Biochemist: The target is the molybdopterin synthase sulfur carrier subunit from an Acidobacteriota bacterium: MRVNIRVFARLRDIVGAAELDRDVPTGTTAQRLWEDLVEEFPDISTYTGSISTAVNAEYAKMETVLDDGDEVAFLPPVSGGEVPGSHWVRLCLKN

The starting nanobody, numbered sequentially along its chain, is: QVQLVESGGGLVQAGGSLRLSCAASGRTSSRYSYGWFRQAPGKEREIVGAITGPGDKTYYADSVRGRVTISRDYAQNTVYLQMNSLKPEDTAVYYCAALYLPFEPLLPHEEFYEYWGQGTQVTVSS

This is the structural model for those sequences.
């Protein structure tokens, strides 16, 4: 099955691209996909345990089983060590 | 690959209005969220506001809240920043940037934006 991988910030610098397309076995999890990327790009291993994962634009657990055509995002901690998904700036939603 | 070109900058009197445009091109550019950032001389670049890919949500920094509006034209693939009641402290180079995936908590963090325009100068005279 085919998946699209999105990487951000320092991960993007290490990988050398913002997105990758990969063929993976049916039943592959986000965790296994991360392990495959670490094998390909060893320098990203420092983020293991602190990485946030999203599947199809929704935060997901590493145990999530992927489907054909899924978009998987790996999000490193933001500057200052805070985990992505925290609100740092309160923005007004109204006009 | 997304390409961004800002336009509409210039000189304007304090209290005036200005509309900036960000023309986006490239595959899947309509799926991106867009942020407007600015950098005044001697200062760090800061977020002005952002709009999600579907255009259903907009976000504004406290320093400009009530004075700016972000909108999109999907037919022209263009993002606009309407600025009203301009002040001398709004003088800066304004940048458009694109962020894939509409993860709202990421919108203020410039390190997540993948593509950036060249910037357009806005100068507000007293």
């Amino acid at each position: 099955m085919r998946v699209n991988i999105r990487v951000f910030a320092r991960l993007r610098d290490i990988v050398g691209a913002a997105e990758l397309d990969r063929d993976v076995p049916t039943g592959t999890t986000a965790q296994r996909l991360w392990e495959d990327l670490v094998e390909e790009f060893p320098d990203i291993s420092t983020y293991t345990g602190s990485i946030s994962t999203a599947v199809n634009a929704e935060y997901a657990k590493m145990e999530t089983v992927l489907d054909d055509g899924d978009e998987v995002a790996f999000l490193p901690p933001v500057s200052g060590g805070e985990v992505p998904g925290s609100h740092w700036v309160r923005l007004c939603l109204k006009n | 690959q997304v390409q961004l070109v800002e336009s509409g900058g210039g000189l304007v009197q304090a209290g005036g209005s200005l509309r900036l445009s960000c023309a986006a091109s490239g595959r899947t550019s309509s799926r991106y969220s867009y942020g407007w950032f600015r950098q005044a001389p001697g200062k760090e670049r800061e977020i002005v506001g952002a709009i999600t890919g579907p255009g259903d949500k907009t976000y504004y920094a406290d320093s400009v809240r009530g004075r700016v509006t972000i909108s999109r034209d999907y037919a022209q693939n263009t993002v606009y920043l309407q600025m009203n009641s301009l002040k001398p402290e709004d003088t800066a180079v304004y940048y458009c940037a694109a962020l894939y995936l509409p993860f709202e908590p990421l919108l203020p963090h410039e390190e997540f934006y993948e593509y950036w325009g060249q910037g357009t100068q806005v100068t507000v005279s007293s």

Structural biologist: The structures and the effect of every swap are inferred from computed predictions, not measured.

Biochemist: What does F103->I + F112->Q do in the nanobody's CDR3?

Structural biologist: It scores below the starting sequence, which remains our template, the best design so far. Two aromatic rings are lost, but neither version docks convincingly, so contacts can't explain the drop.

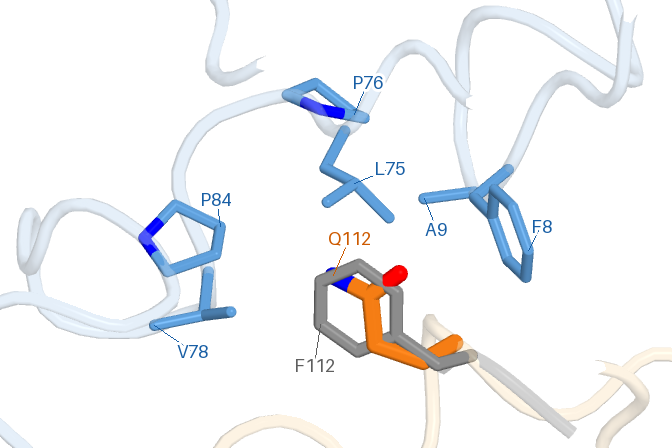
F112->Q near target F8, L75 and V78, with old side chains gray, new ones orange and target residues blue. Here and below, any dashes link polar atoms that lie close in one sampled model; the description keeps to bonds found in a majority of the models.

Biochemist: And K57->Y in CDR2, with E104->Y + E114->T in CDR3?

Structural biologist: That is predicted to be beneficial and becomes the template. A credible pose appears, with binder Y57 against target L91 and C92, binder Y104 also on C92, and binder T114 grazing target R12 and A18. Replacing charges with rings may suit that nonpolar stretch, though the three swaps can't be separated.

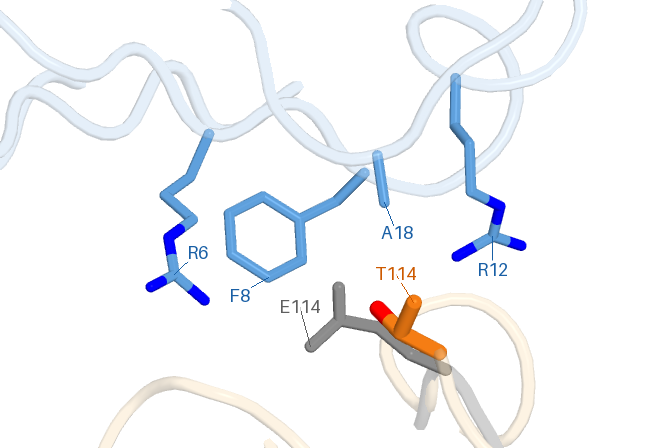
E114->T beside target R6, F8, R12 and A18.

Biochemist: What about F103->I + Y113->D, both in CDR3?

Structural biologist: It scores far below the template, with no reliable pose. In the template, binder F103 nestles among target A54, A57, E58, L75 and C92, while binder Y113 only brushes target R12. Isoleucine may fill that largely nonpolar site poorly, but the new aspartate could also contribute.

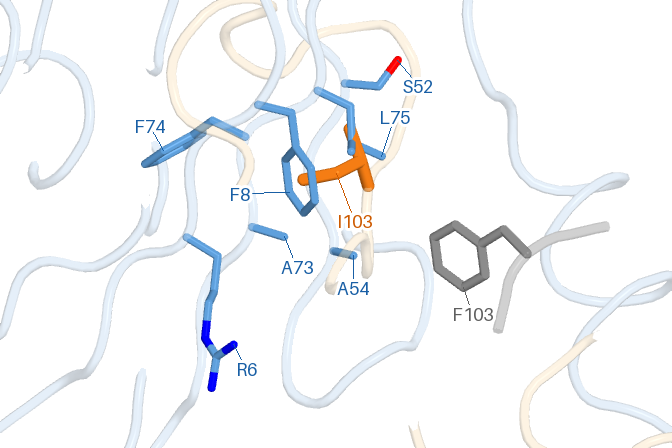
F103->I overlaid on the template's pose, near target F8, A54 and L75.

Biochemist: How does P102->L + Y115->N fare?

Structural biologist: The pair is predicted to be strongly deleterious. Binder P102 rests on target A57 and L93, and binder Y115 hydrogen-bonds to target E19; after the swaps, docking is uncertain. Leucine lacks proline's backbone constraint and asparagine lacks tyrosine's reach, and either could matter.

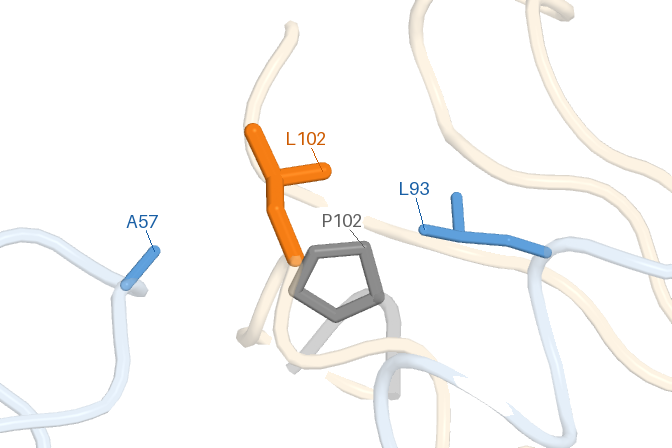
P102->L with target A57 and L93.

Biochemist: Take D56->E in CDR2, with F112->I + T114->I.

Structural biologist: This falls far below the template and has no dependable pose. Binder D56 and T114 make only glancing contacts, whereas binder F112 sits against target F8, L75, P76 and V78. I suspect the lost ring, since a smaller, branched side chain would cover that hydrophobic patch differently.

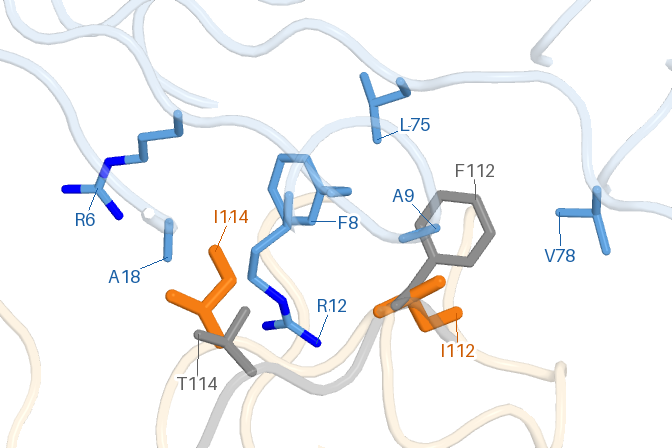
F112->I + T114->I among target F8, R12, L75 and V78.

Biochemist: What happens with Y57->E + P105->I?

Structural biologist: The predicted effect is severely deleterious. Binder Y57 lies on target L91 and C92, and CDR3's P105 on target W88 and C92, but the variant can't be placed with confidence. A carboxylate may be unwelcome on that surface, or isoleucine may reshape the loop.

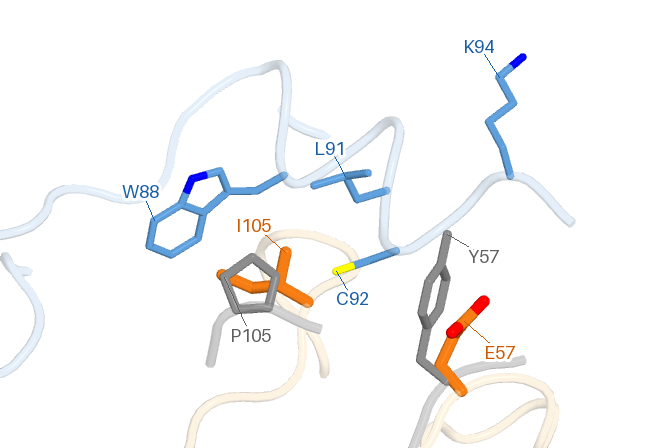
P105->I + Y57->E overlaid on the template's pose, near target W88, L91 and C92.

Biochemist: And P102->G + Y115->L?

Structural biologist: It also scores far below the template, without a convincing pose. Glycine offers target A57 and L93 no side chain, and leucine can't hydrogen-bond to target E19. Both designs that replace this proline also replace binder Y115, so I can't say which loss matters more.

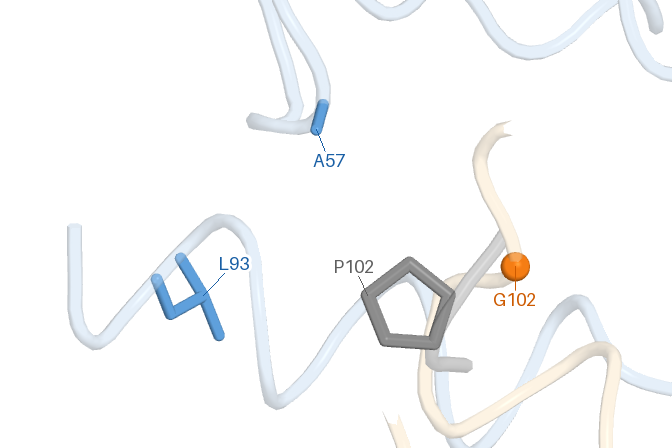
P102->G with target A57 and L93.

Biochemist: What comes of Y104->R + P105->K?

Structural biologist: It is predicted to be roughly neutral, so the template stays. The old residues touch target C92, and the proline also target W88; neither new one holds a lasting contact. Meanwhile binder F103 picks up target Y59. Either that compensates or the old contacts contribute little. Evidently proline isn't essential at binder position 105.

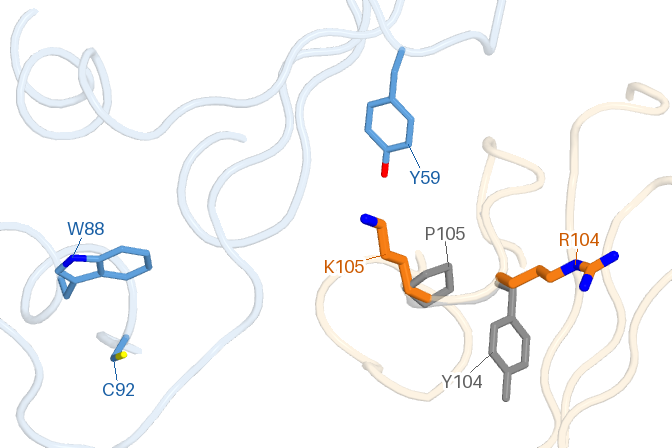
P105->K + Y104->R near target Y59, W88 and C92.

Biochemist: How about D56->E + F112->W?

Structural biologist: That scores well below the template, and the pose becomes unreliable. Tryptophan may be too bulky for the spot binder F112 occupies among target F8, L75, P76 and V78. However, D56->E also accompanies the isoleucine design, so it remains a suspect, although binder D56 only skims target C92 and K94.

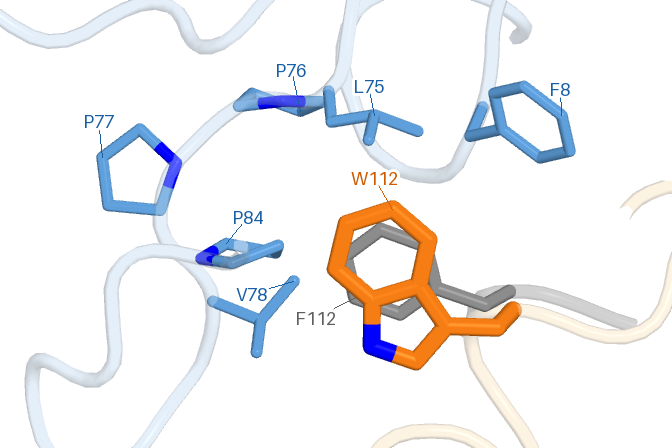
F112->W among target F8, L75, P76 and V78.

Biochemist: What about Y32->P in CDR1, with F103->W?

Structural biologist: Together they are predicted to be highly deleterious. No trustworthy pose remains. Proline can't make binder Y32's hydrogen bond to target R6 and may distort CDR1, while tryptophan could overcrowd binder F103's site by target A54, A57 and L75.

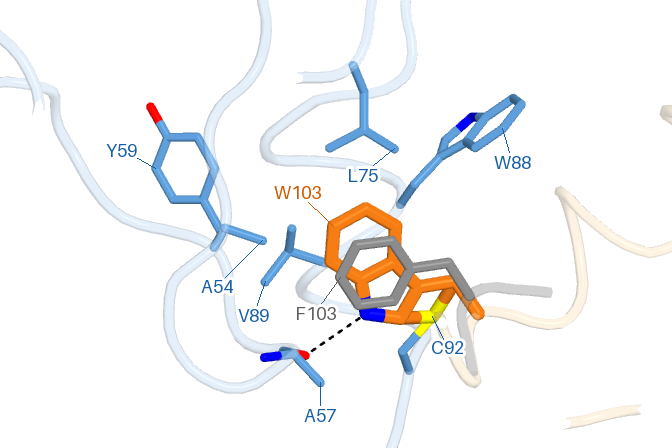
F103->W near target A54, A57, Y59 and L75.

Biochemist: And Y100->N + P105->D in CDR3?

Structural biologist: This scores above the template and replaces it. Binder Y100 lies against target R6 and hydrogen-bonds to target E71; the smaller asparagine touches target F8 instead. Binder D105 trades proline's contacts with target W88 and C92 for hydrogen bonds to target Y59 and the G85 backbone.

Binder F103 also gains target Y59, and binder L106 gains target L75 and P84, while binder R31 leaves target N56 and binder Y104 leaves target C92. Aspartate's hydrogen bonds plausibly anchor the loop, though asparagine may share the credit.

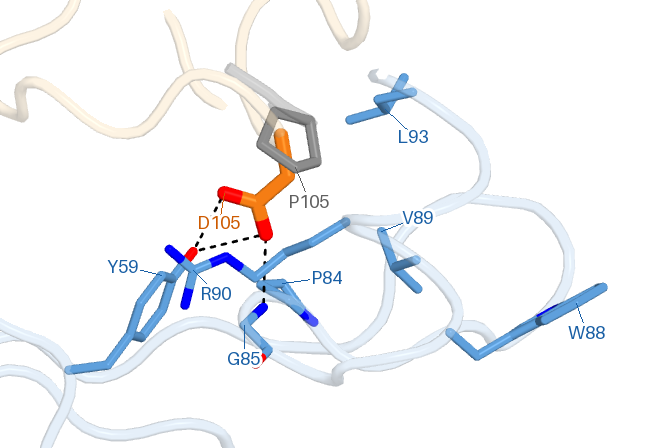
P105->D near target Y59, P84, G85 and W88.

Biochemist: What does F103->Y + Y104->I + F112->Y give?

Structural biologist: A design far below the template. Binder Y103 hydrogen-bonds to the backbone of target A57 and E58 and reaches target W88, but loses target L75. Binder Y104's contacts with target R90, L93 and K94, including a hydrogen bond to R90, give way to isoleucine touching target V89. Binder Y112 exchanges target F8 for P84 and hydrogen-bonds to the P76 backbone. New hydrogen bonds evidently guarantee nothing; the lost packing may outweigh them.

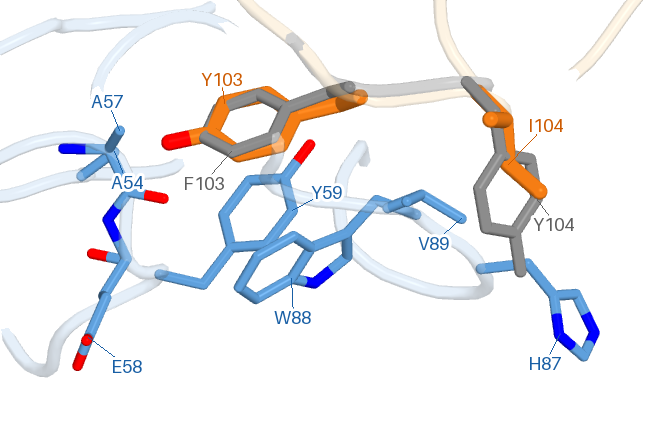
F103->Y + Y104->I near target A57, E58, Y59 and V89.

Biochemist: What about L101->V + D105->P in CDR3?

Structural biologist: The prediction is strongly deleterious. The nanobody adopts a different pose. Binder L101 spans target F8, A57 and L75, but the shorter valine reaches only F8. Proline touches target W88 and can't supply aspartate's bonds to target Y59 and G85. Either loss could unseat the loop.

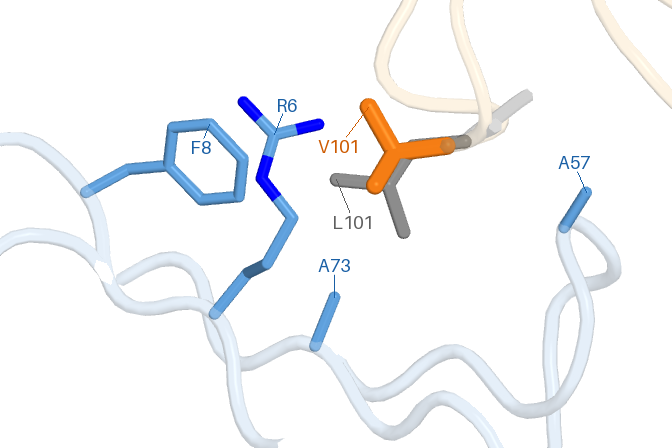
L101->V, with the two binders overlaid, near target R6, F8 and A57.

Biochemist: And Y57->K + T114->E, restoring two starting residues?

Structural biologist: It scores above the template and is carried forward. Binder K57 gives up tyrosine's hydrogen bond to the target L93 backbone and finds no stable partner. Binder E114 just brushes target R12, where threonine also grazes target F8 and A18, and binder E111 loses a backbone bond to target A9. These contacts don't explain the gain, though glutamate might benefit from the target's nearby arginines.

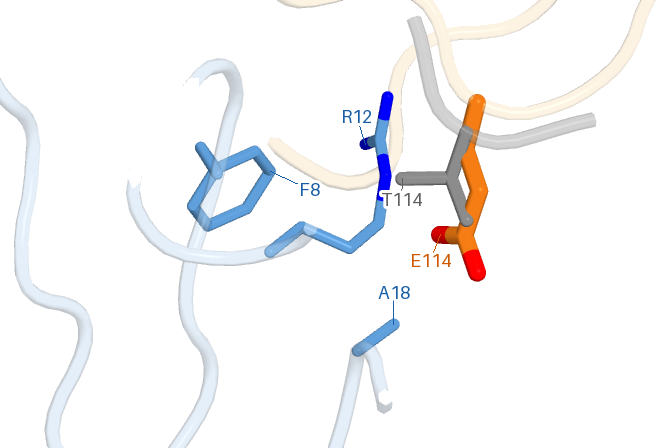
T114->E beside target F8, R12 and A18.

Biochemist: How does F103->G + F112->V do?

Structural biologist: Far below the template, with no credible docking. Glycine leaves nothing to cover target A54, A57, E58, Y59 and L75, and valine offers much less than phenylalanine to target F8, L75, P76 and V78. Shrinking both rings probably removes too much hydrophobic contact.

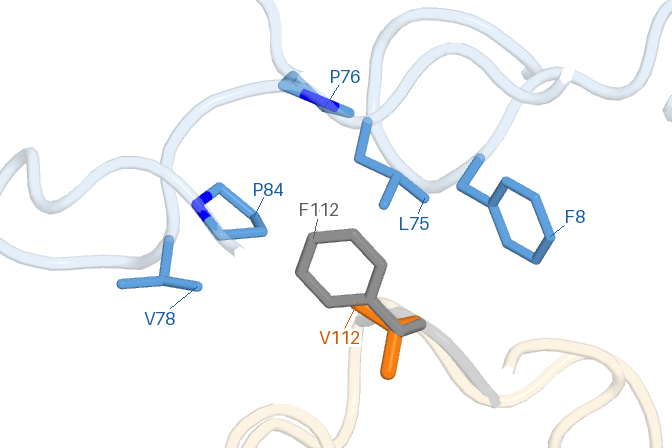
F112->V overlaid on the template's pose, near target F8, L75 and V78.

Biochemist: What about Y104->I + F112->Y?

Structural biologist: This pair is predicted to be beneficial and gives us a new template. Binder Y104 has no persistent contact in the outgoing template, whereas isoleucine meets target L93. Binder Y112 keeps target L75 and V78, trades F8 for A9 and P84, and hydrogen-bonds to the P76 backbone. Binder E111 moves from target A9 and S79 to V78.

Tyrosine seems to preserve the ring's packing while adding a polar anchor. The contrast with the earlier triple swap points to F103->Y as the problem there, although binder positions 57 and 114 also differ.

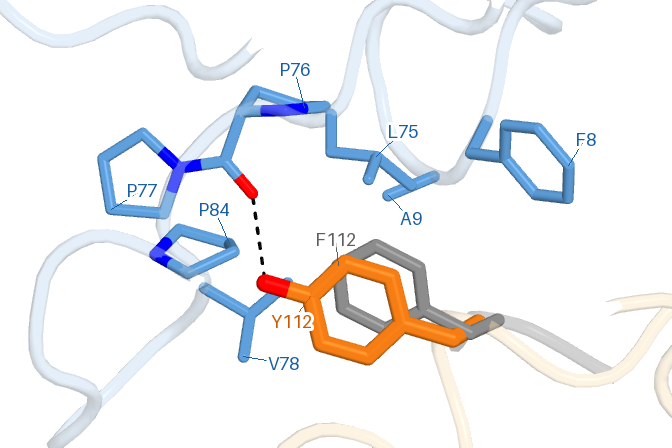
F112->Y among target A9, L75, P76, V78 and P84.

Biochemist: And N100->D + L106->V?

Structural biologist: It scores far below the template. Binder D100 keeps asparagine's backbone hydrogen bond to target R6 and adds a salt bridge, but the pose shifts. Binder V106 meets target W88 instead of leucine's partners, L75 and P84, and binder D105 loses its bond to target G85. Other new contacts, including a salt bridge from binder E114 to target R12, apparently don't compensate.

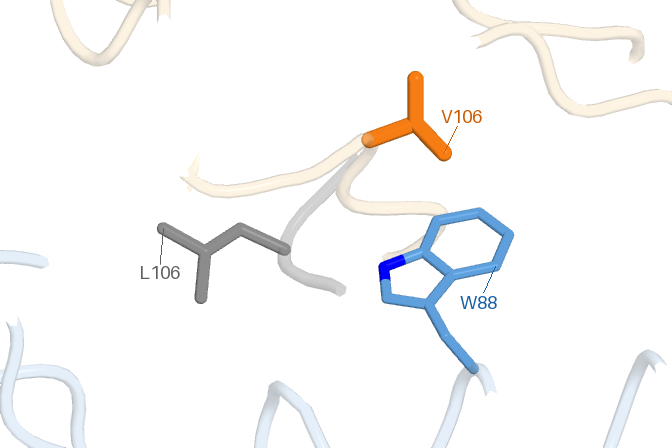
L106->V, with the two binders overlaid, beside target W88.

Biochemist: What happens with I104->E + E114->M?

Structural biologist: It is predicted to be markedly deleterious. Glutamate at 104 loses isoleucine's contact with target L93. Methionine still touches target F8 but can't form the salt bridge that binder E114 makes with target R6 in the template, and binder N100's backbone bond to R6 also disappears. Each swap plausibly mismatches its partner: charge facing a leucine, a nonpolar group facing an arginine.

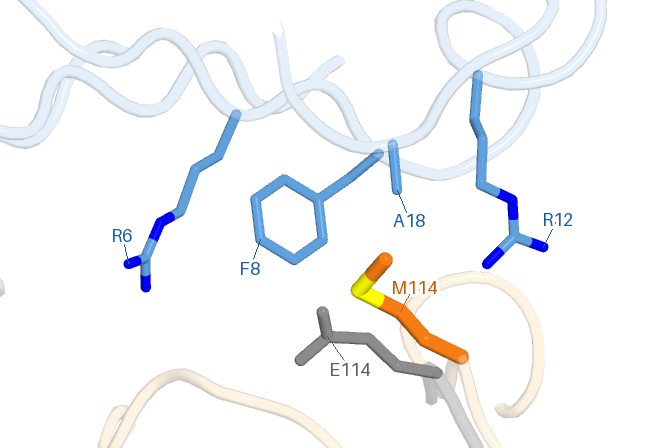
E114->M beside target R6, F8 and R12.

Biochemist: Which design is best overall?

Structural biologist: The current template, which differs from the start by Y100->N + E104->I + P105->D + F112->Y. It scores far above the start and has a confidently predicted interface: QVQLVESGGGLVQAGGSLRLSCAASGRTSSRYSYGWFRQAPGKEREIVGAITGPGDKTYYADSVRGRVTISRDYAQNTVYLQMNSLKPEDTAVYYCAALNLPFIDLLPHEEYYEYWGQGTQVTVSS

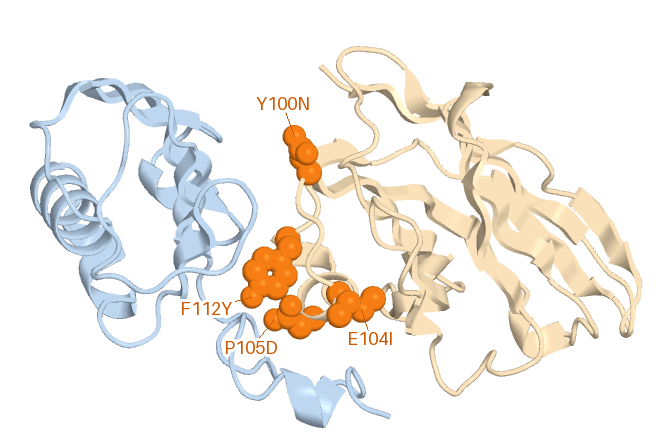
The final complex, with the target pale blue, the nanobody pale orange and the changed side chains as orange spheres.

Biochemist: So what does this target want from a binder?

Structural biologist: The predictions favor a CDR3 that covers the hydrophobic surface around target F8, A57, L75 and V78. Binder F103 and Y112 supply single aromatic rings, with tyrosine also bonding to the target P76 backbone. Binder L101 and L106 flank target L75, binder P102 rests on target A57, and binder I104 meets target L93.

Polar partners complete the fit: binder D105 for target Y59 and G85, binder N100 and E114 for target R6, and CDR1's R31 for target E71.

The predictions argue against smaller side chains or tryptophan at binder 103 and 112, tyrosine at 103, shortening either leucine, replacing P102, and gaining a salt bridge at the cost of packing. Since every design combines swaps, these preferences for individual positions remain inferences.